The target was the PTS sugar transporter subunit IIB from Clostridia.

Target sequence: MKIITVCGMGLGTSLMMKMNIESVLKKLGKSAQIDNVDLGSIKGVDADLIIASKEMETRLNSLKCPKIFINNLIDQSELEQKLRDFFKN

Starting minibinder sequence: MRRERRRALRRGRRLARRYLRDGRLGPRAKRRIRAIHRYMANLFLDQVDTIMASGKSERRKRREIRRLGREVVAAMAELFEEVRREAIAAARA

The predicted pose of the binder on its target:
Amino acid sequence: MKIITVCGMGLGTSLMMKMNIESVLKKLGKSAQIDNVDLGSIKGVDADLIIASKEMETRLNSLKCPKIFINNLIDQSELEQKLRDFFKN
Amino acid sequence: MRRERRRALRRGRRLARRYLRDGRLGPRAKRRIRAIHRYMANLFLDQVDTIMASGKSERRKRREIRRLGREVVAAMAELFEEVRREAIAAARA
Repeated sequence: MKIITVCGMGLGTSLMMKMNIESVLKKLGKSAQIDNVDLGSIKGVDADLIIASKEMETRLNSLKCPKIFINNLIDQSELEQKLRDFFKN
Repeated sequence: MRRERRRALRRGRRLARRYLRDGRLGPRAKRRIRAIHRYMANLFLDQVDTIMASGKSERRKRREIRRLGREVVAAMAELFEEVRREAIAAARA
């Protein structure tokens, strides 16, 4: 399973998102390959899921890949709920 | 207690203290610095626990914790600097 994160600003936000995803996946008993991709490179990406900050939503909505948007990166509860819903389907 | 874990936590605290002592930052910016520091430190510790619980050799565990510690401190420095830049820009507006 391949998850792509899209960084709007800074490498620190990208690391925080990746660590958040890894932490939540471990709680859920899941594993995935997690890579960060620049917005300019996202068009050609083939992934099972895209996770990005909420501010990126309008730039990514045209992509067909399933997407999760996170509003608060310093709180895992939103990410955990949305990943649980994703894996339920 | 692993030396690598202690070193990373110390560097993170020292980094956060530098920003919290910056007189150019108001209370809101300092609250963000503290929140980011606390959250990243907790994420670091959670991942250290995962590494320690793995079946990897002790040498590999130490290497991974050392690398993670450097990455987390570098990421915090970038996030703190972004908070500082935003705070200064807002004061000029």

All structures and binding effects described here were predicted by computation, and none was measured.

## Trial 1: Phe44 and Ala75

F44L+A75R greatly reduced predicted binding relative to the starting design. Ala75, on binder helix 3, had nestled against target Gly12 and Leu15, while Phe44, on helix 2, only grazed target Met19. The variant could not be placed reliably. Arginine may have been too bulky, although its effect was not isolated.

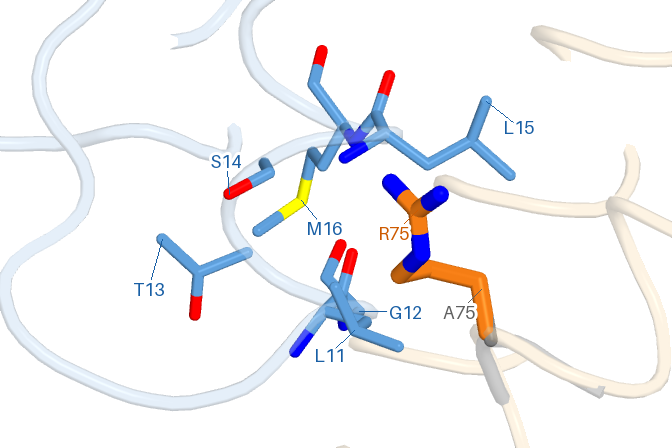
A75R overlaid on the earlier pose, with the old side chain gray, the new one orange and target residues, including Gly12 and Leu15, blue. In every panel, a dashed line is a polar contact in that particular model; the text follows the consensus of the predictions, so the two can differ.

## Trial 2: Glu78 and Leu79

E78D+L79M improved predicted binding and became the running best. On helix 3, the shorter Asp78 kept a hydrogen bond to the target's Gly12 backbone but gave up target Leu11. Met79 retained leucine's contacts with target Gly12 and Met16 and added Thr13. Flexible methionine may have fitted this surface better, though either replacement could have been responsible.

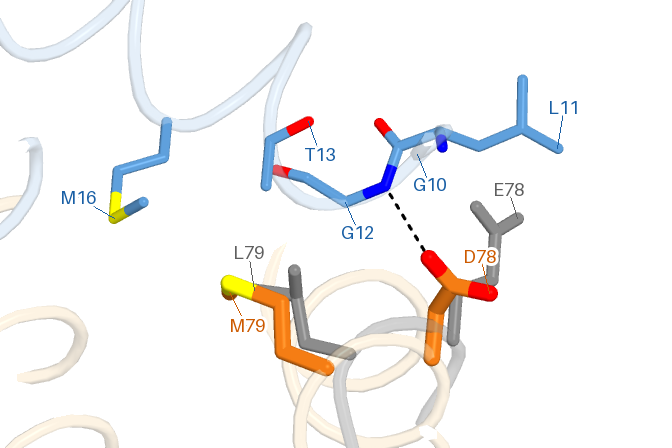
E78D+L79M beside target Leu11, Gly12, Thr13 and Met16.

## Trial 3: Ala35 and Ala75

With A35Y+A75K, predicted binding was sharply reduced. Binder Ala35 had only brushed target Ile74, and no dependable arrangement emerged for the variant. As in trial 1, a long cationic residue replaced Ala75, suggesting that the surface at target Gly12 and Leu15 accepted such side chains poorly.

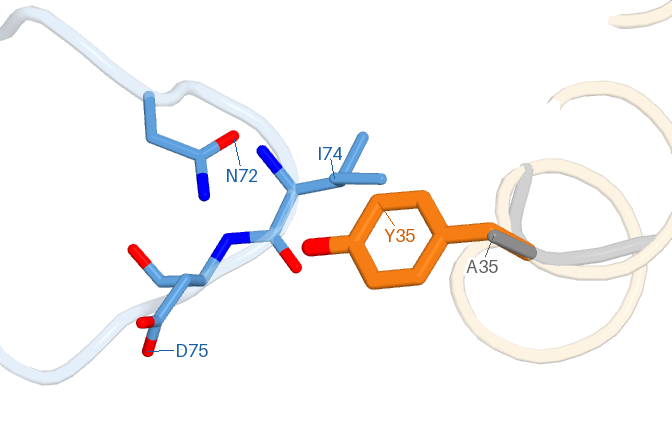
A35Y overlaid on the earlier pose, near target Asn72, Ile74 and Asp75.

## Trial 4: Tyr39 and Met79

Predicted binding was reduced by Y39L+M79F. On helix 2, Leu39 still met target Met16 and Ile74 but lost tyrosine's packing and hydrogen bonds with Asn20 and Gln76. Phe79 exchanged target Gly12 for Ile74, and binder Asp78 lost its hydrogen bond. Both the shorter reach of leucine and the rigid ring at 79 may have contributed.

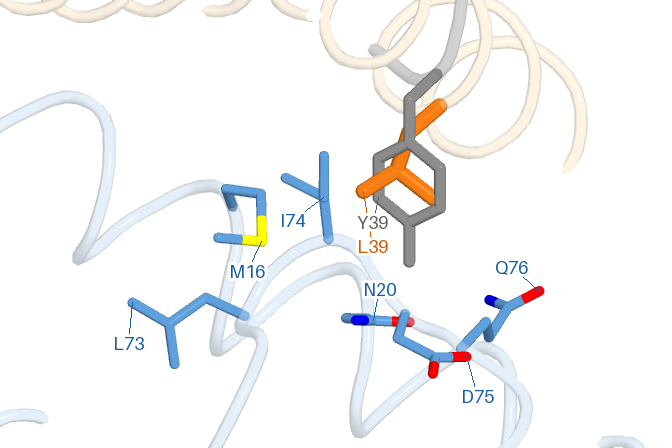
Y39L with target Met16, Asn20, Ile74 and Gln76.

## Trial 5: Arg32 and Leu43

R32S+L43F reduced predicted binding severely, leaving no trustworthy model of the complex. Binder Arg32 had scarcely reached target Ile74, whereas Leu43 had rested on target Met19 and Asn20. Crowding by an aromatic ring at this more central helix 2 position was a plausible cause.

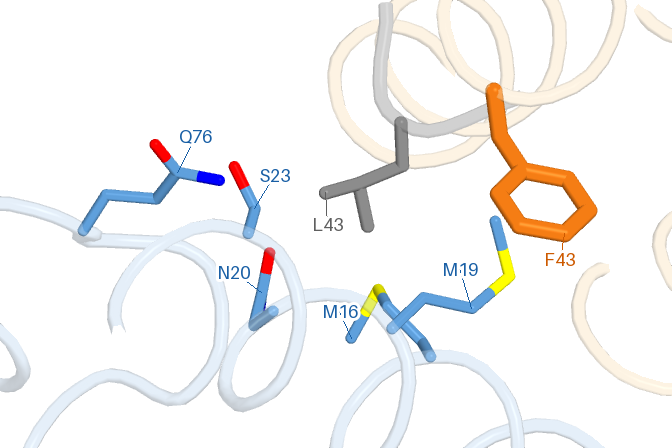
L43F near target Met16, Met19 and Asn20.

## Trial 6: Tyr39 and Leu43

The pair Y39F+L43I reduced predicted binding. Lacking the hydroxyl, Phe39 lost the hydrogen bonds to target Asn20 and Gln76, though it still lay against Met16, Asn20 and Ile74. Ile43 kept target Met19 but lost Asn20, perhaps because isoleucine branches closer to the backbone. This trial could not separate the effects.

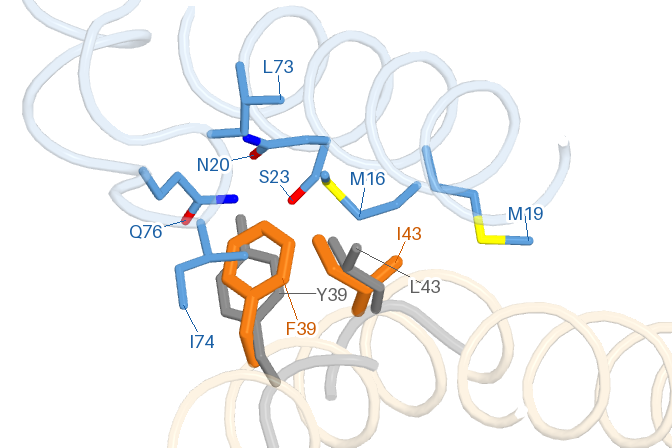
Y39F+L43I facing target Met16, Met19, Asn20 and Ile74.

## Trial 7: Tyr39 and Met40

Predicted binding was greatly reduced with Y39W+M40Q, and the binder's placement became uncertain. Both original side chains had lain against target Met16. A larger ring at 39, a polar amide at 40, or both might have disrupted that hydrophobic cluster.

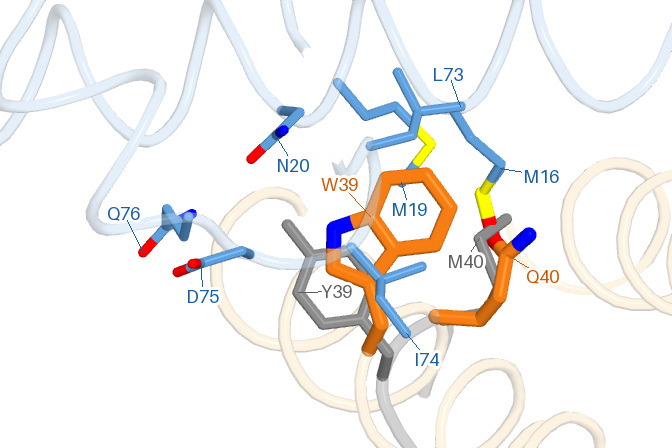
Y39W+M40Q around target Met16, Asn20 and Ile74.

## Trial 8: Gln47 and Glu71

Q47M+E71Y sharply reduced predicted binding. Binder Gln47 had formed a hydrogen bond to target Glu22, which methionine cannot donate, while Glu71 had only skimmed target Leu15. With no reliable structure for the variant, the missing donor remained a tentative explanation.

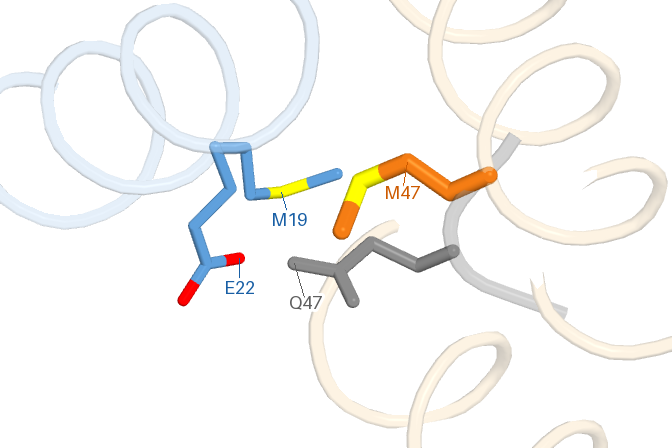
Q47M beside target Met19 and Glu22.

## Trial 9: Gln47 and Val72

After Q47M+V72W, predicted binding was again greatly reduced. Met47 touched target Met19 and Glu22 without hydrogen bonding, and Trp72, on helix 3, met target Met19 as valine had. Binder Thr50 gained contact with target Lys26, but binder Asp46 lost its hydrogen bond to target Ser23. Added nonpolar bulk apparently did not make up for the lost polar pairings.

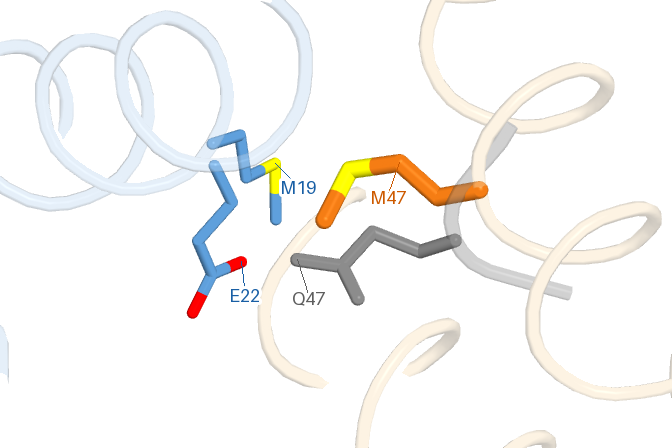
Q47M with target Met19 and Glu22.

## Trial 10: Leu43 and Asp46

L43F+D46E left predicted binding much reduced and the bound arrangement unresolved. Binder Asp46 had made a hydrogen bond to target Ser23 and a salt bridge with Lys26. The longer glutamate might have misplaced that charge, while a second large loss involving Phe43 added to suspicion of the ring.

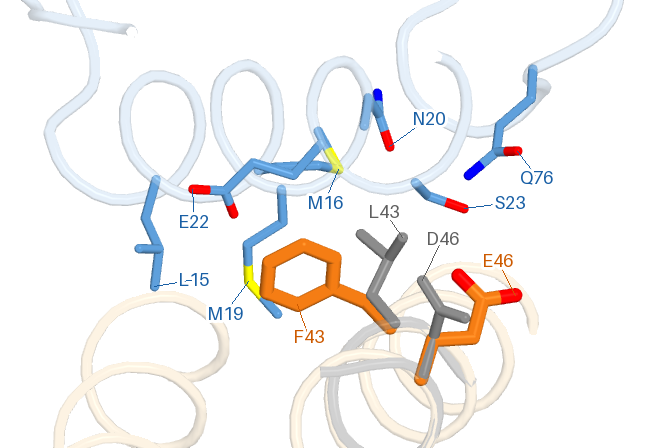
L43F+D46E overlaid on the earlier pose, near target Met19, Asn20 and Ser23.

## Trial 11: Val72 and Ala75

V72A+A75E reduced predicted binding. Glu75 formed hydrogen bonds to the target backbone at Leu15 and Met16, and binder Met40 and Gln47 gained contact with target Met19. However, Ala72 no longer reached Met19, and target Gly12 lost both its hydrogen bond with binder Asp78 and its contact with Met79. The new interactions seemed to displace more useful ones.

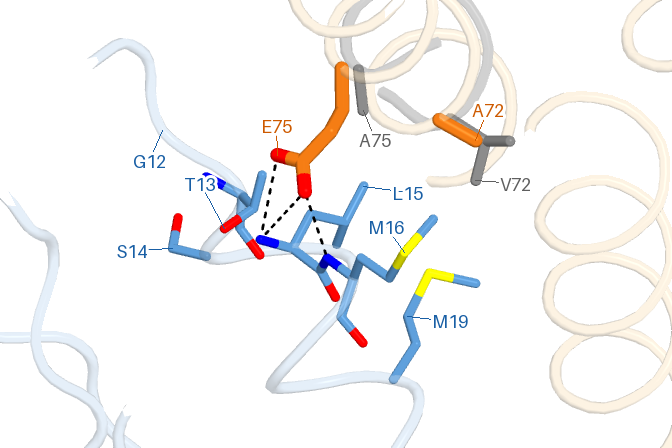
V72A+A75E with target Gly12, Leu15, Met16 and Met19.

## Trial 12: Arg32 and Leu43

Predicted binding was severely reduced by R32H+L43K, which yielded no credible complex. Because binder Arg32 had been peripheral, the likelier cause was the charge at 43, where leucine had offered a nonpolar face to target Met19. Burying lysine's charge requires a costly loss of water.

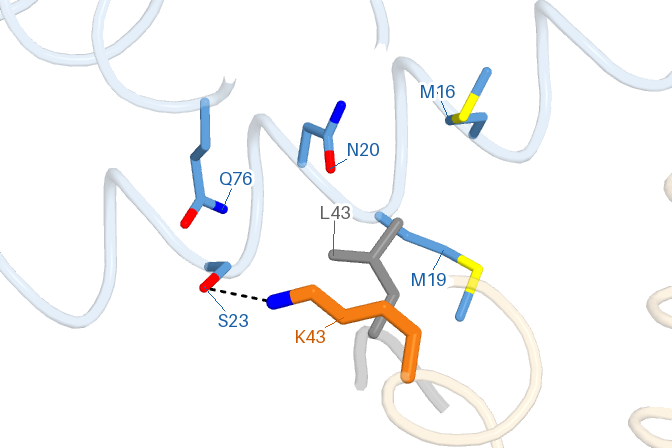
L43K near target Met16, Met19 and Asn20.

## Trial 13: Ala35 and Glu71

A35G+E71L greatly reduced predicted binding, and the variant had no well-defined position on the target. The original residues had made only glancing contact with target Ile74 and Leu15, respectively, so contacts did not explain the result. Glycine may have destabilized helix 2.

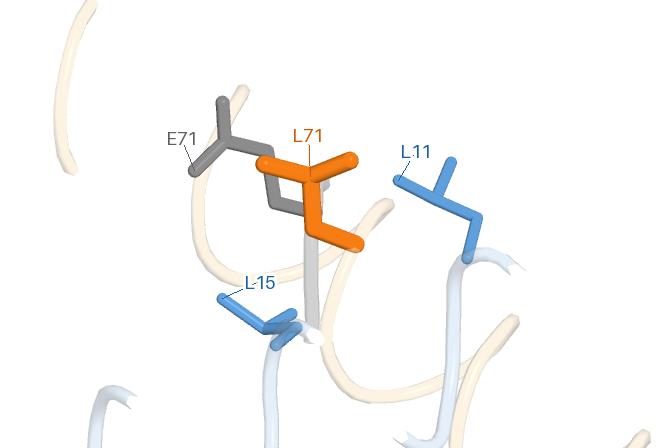
E71L beside target Leu11 and Leu15.

## Trial 14: Arg32 and Asp78

With R32M+D78H, predicted binding was sharply reduced. Met32, like arginine, hardly met target Ile74. His78 lost aspartate's hydrogen bond to the target Gly12 backbone and merely brushed Leu11 and Gly12. These residues begin a target helix, where exposed backbone amides probably favored a carboxylate.

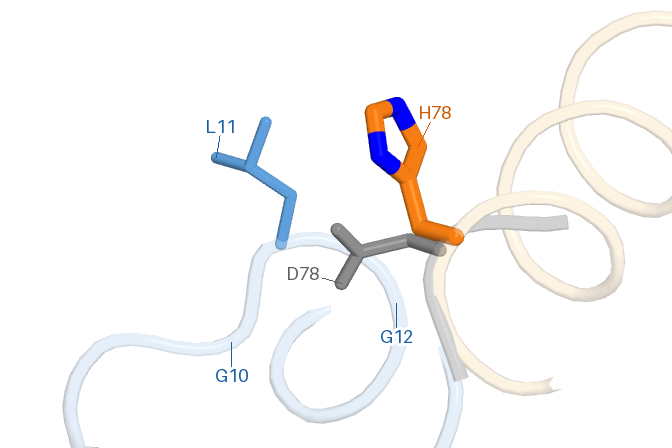
D78H near target Gly10, Leu11 and Gly12.

## Trial 15: Ala75 and Asp78

The replacements A75S+D78P reduced predicted binding. Ser75 preserved alanine's contacts, but Pro78 leaned on target Leu11 with no hydrogen bond to Gly12. Binder Gln47 gained target Met19, while Asp46 lost its bond to target Ser23. The missing hydrogen bonds, or proline's strain on helix 3, could have accounted for the decline.

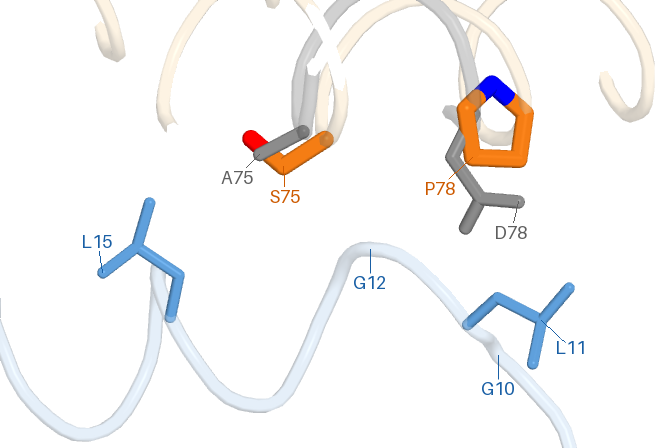
A75S+D78P with target Leu11, Gly12 and Leu15.

## Trial 16: Leu68 and Val72

Predicted binding was reduced after L68I+V72T. Ile68 lost leucine's faint contact with target Met19, and Thr72 only grazed that residue, although binder Gln47 now reached it. Threonine resembles valine in shape but carries a hydroxyl, probably making it a poorer partner for methionine.

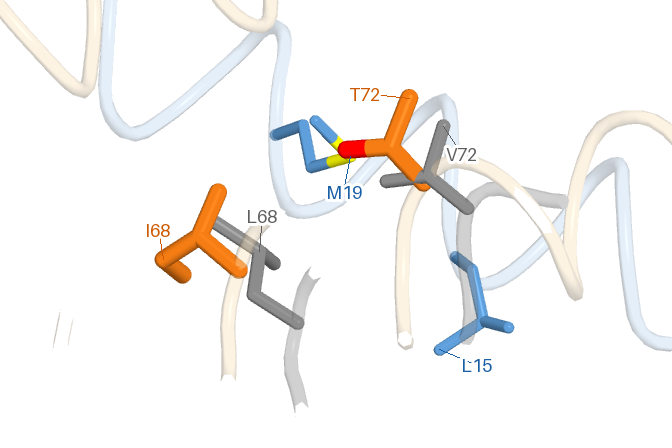
L68I+V72T beside target Leu15 and Met19.

## Trial 17: Arg32 and Asp46

R32K+D46Y reduced predicted binding. Lys32 made no lasting target contact. Tyr46 lay against target Ser23 but lost the hydrogen bond to it and the salt bridge with Lys26. New contact between binder Thr50 and that lysine apparently did not compensate for the missing charge pair.

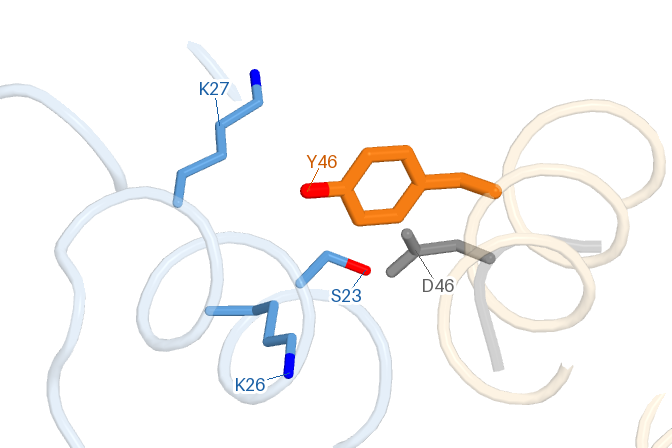
D46Y near target Ser23, Lys26 and Lys27.

## Trial 18: Binder Gly12 and Tyr39

G12A+Y39F improved predicted binding and became the running best. Phe39 gave up tyrosine's hydrogen bonds yet kept contact with target Met16, Asn20, Ile74 and Gln76, and binder Asp46 gained a backbone hydrogen bond with target Lys26. Binder position 12 had no persistent target contact before or after, but alanine may have steadied helix 1. Neither replacement was tested alone, although the contrast with trial 6 cast suspicion on L43I there.

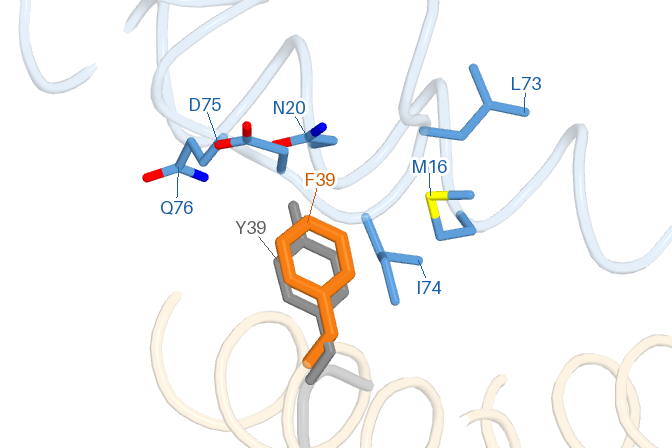
Y39F among target Met16, Asn20, Ile74 and Gln76.

## The final design

The best design overall carried G12A+Y39F+E78D+L79M, from trials 2 and 18. Its predicted binding was greatly improved over the start, and its interface was modelled with confidence.

Final sequence: MRRERRRALRRARRLARRYLRDGRLGPRAKRRIRAIHRFMANLFLDQVDTIMASGKSERRKRREIRRLGREVVAAMADMFEEVRREAIAAARA

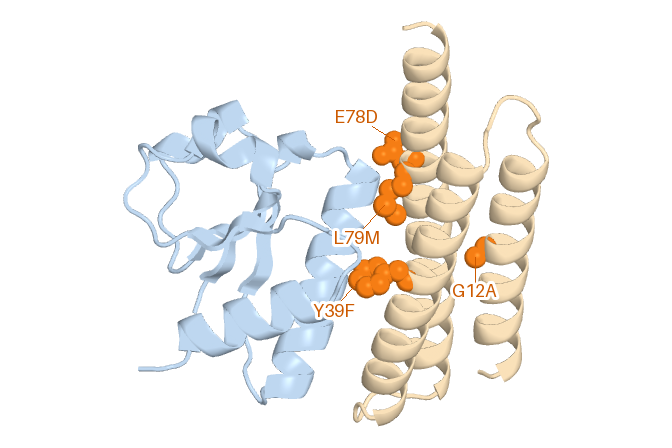
The final complex, with the target pale blue, the binder pale orange and the G12A+Y39F+E78D+L79M side chains as orange spheres.

## What the predictions favored

The predictions favored a nonpolar binder face over target Met16 and Met19: phenylalanine at 39, methionine at 40 and 79, leucine at 43 and valine at 72, with a small alanine at 75 against target Gly12 and Leu15. Polar binder residues flanked this face. Asp78 engaged the target Gly12 backbone at one end, while at the other Asp46 paired with target Ser23 and Lys26, and Thr50 formed a hydrogen bond to that lysine.

Because replacements came in pairs, the cautions are inferences. The predictions argued against long charged residues at binder position 75, leucine or tryptophan at 39, and aromatic, charged or β-branched residues at 43. They also disfavored methionine in place of Gln47, a smaller, larger or more polar residue at 72, and loss of the carboxylate at 46 or 78.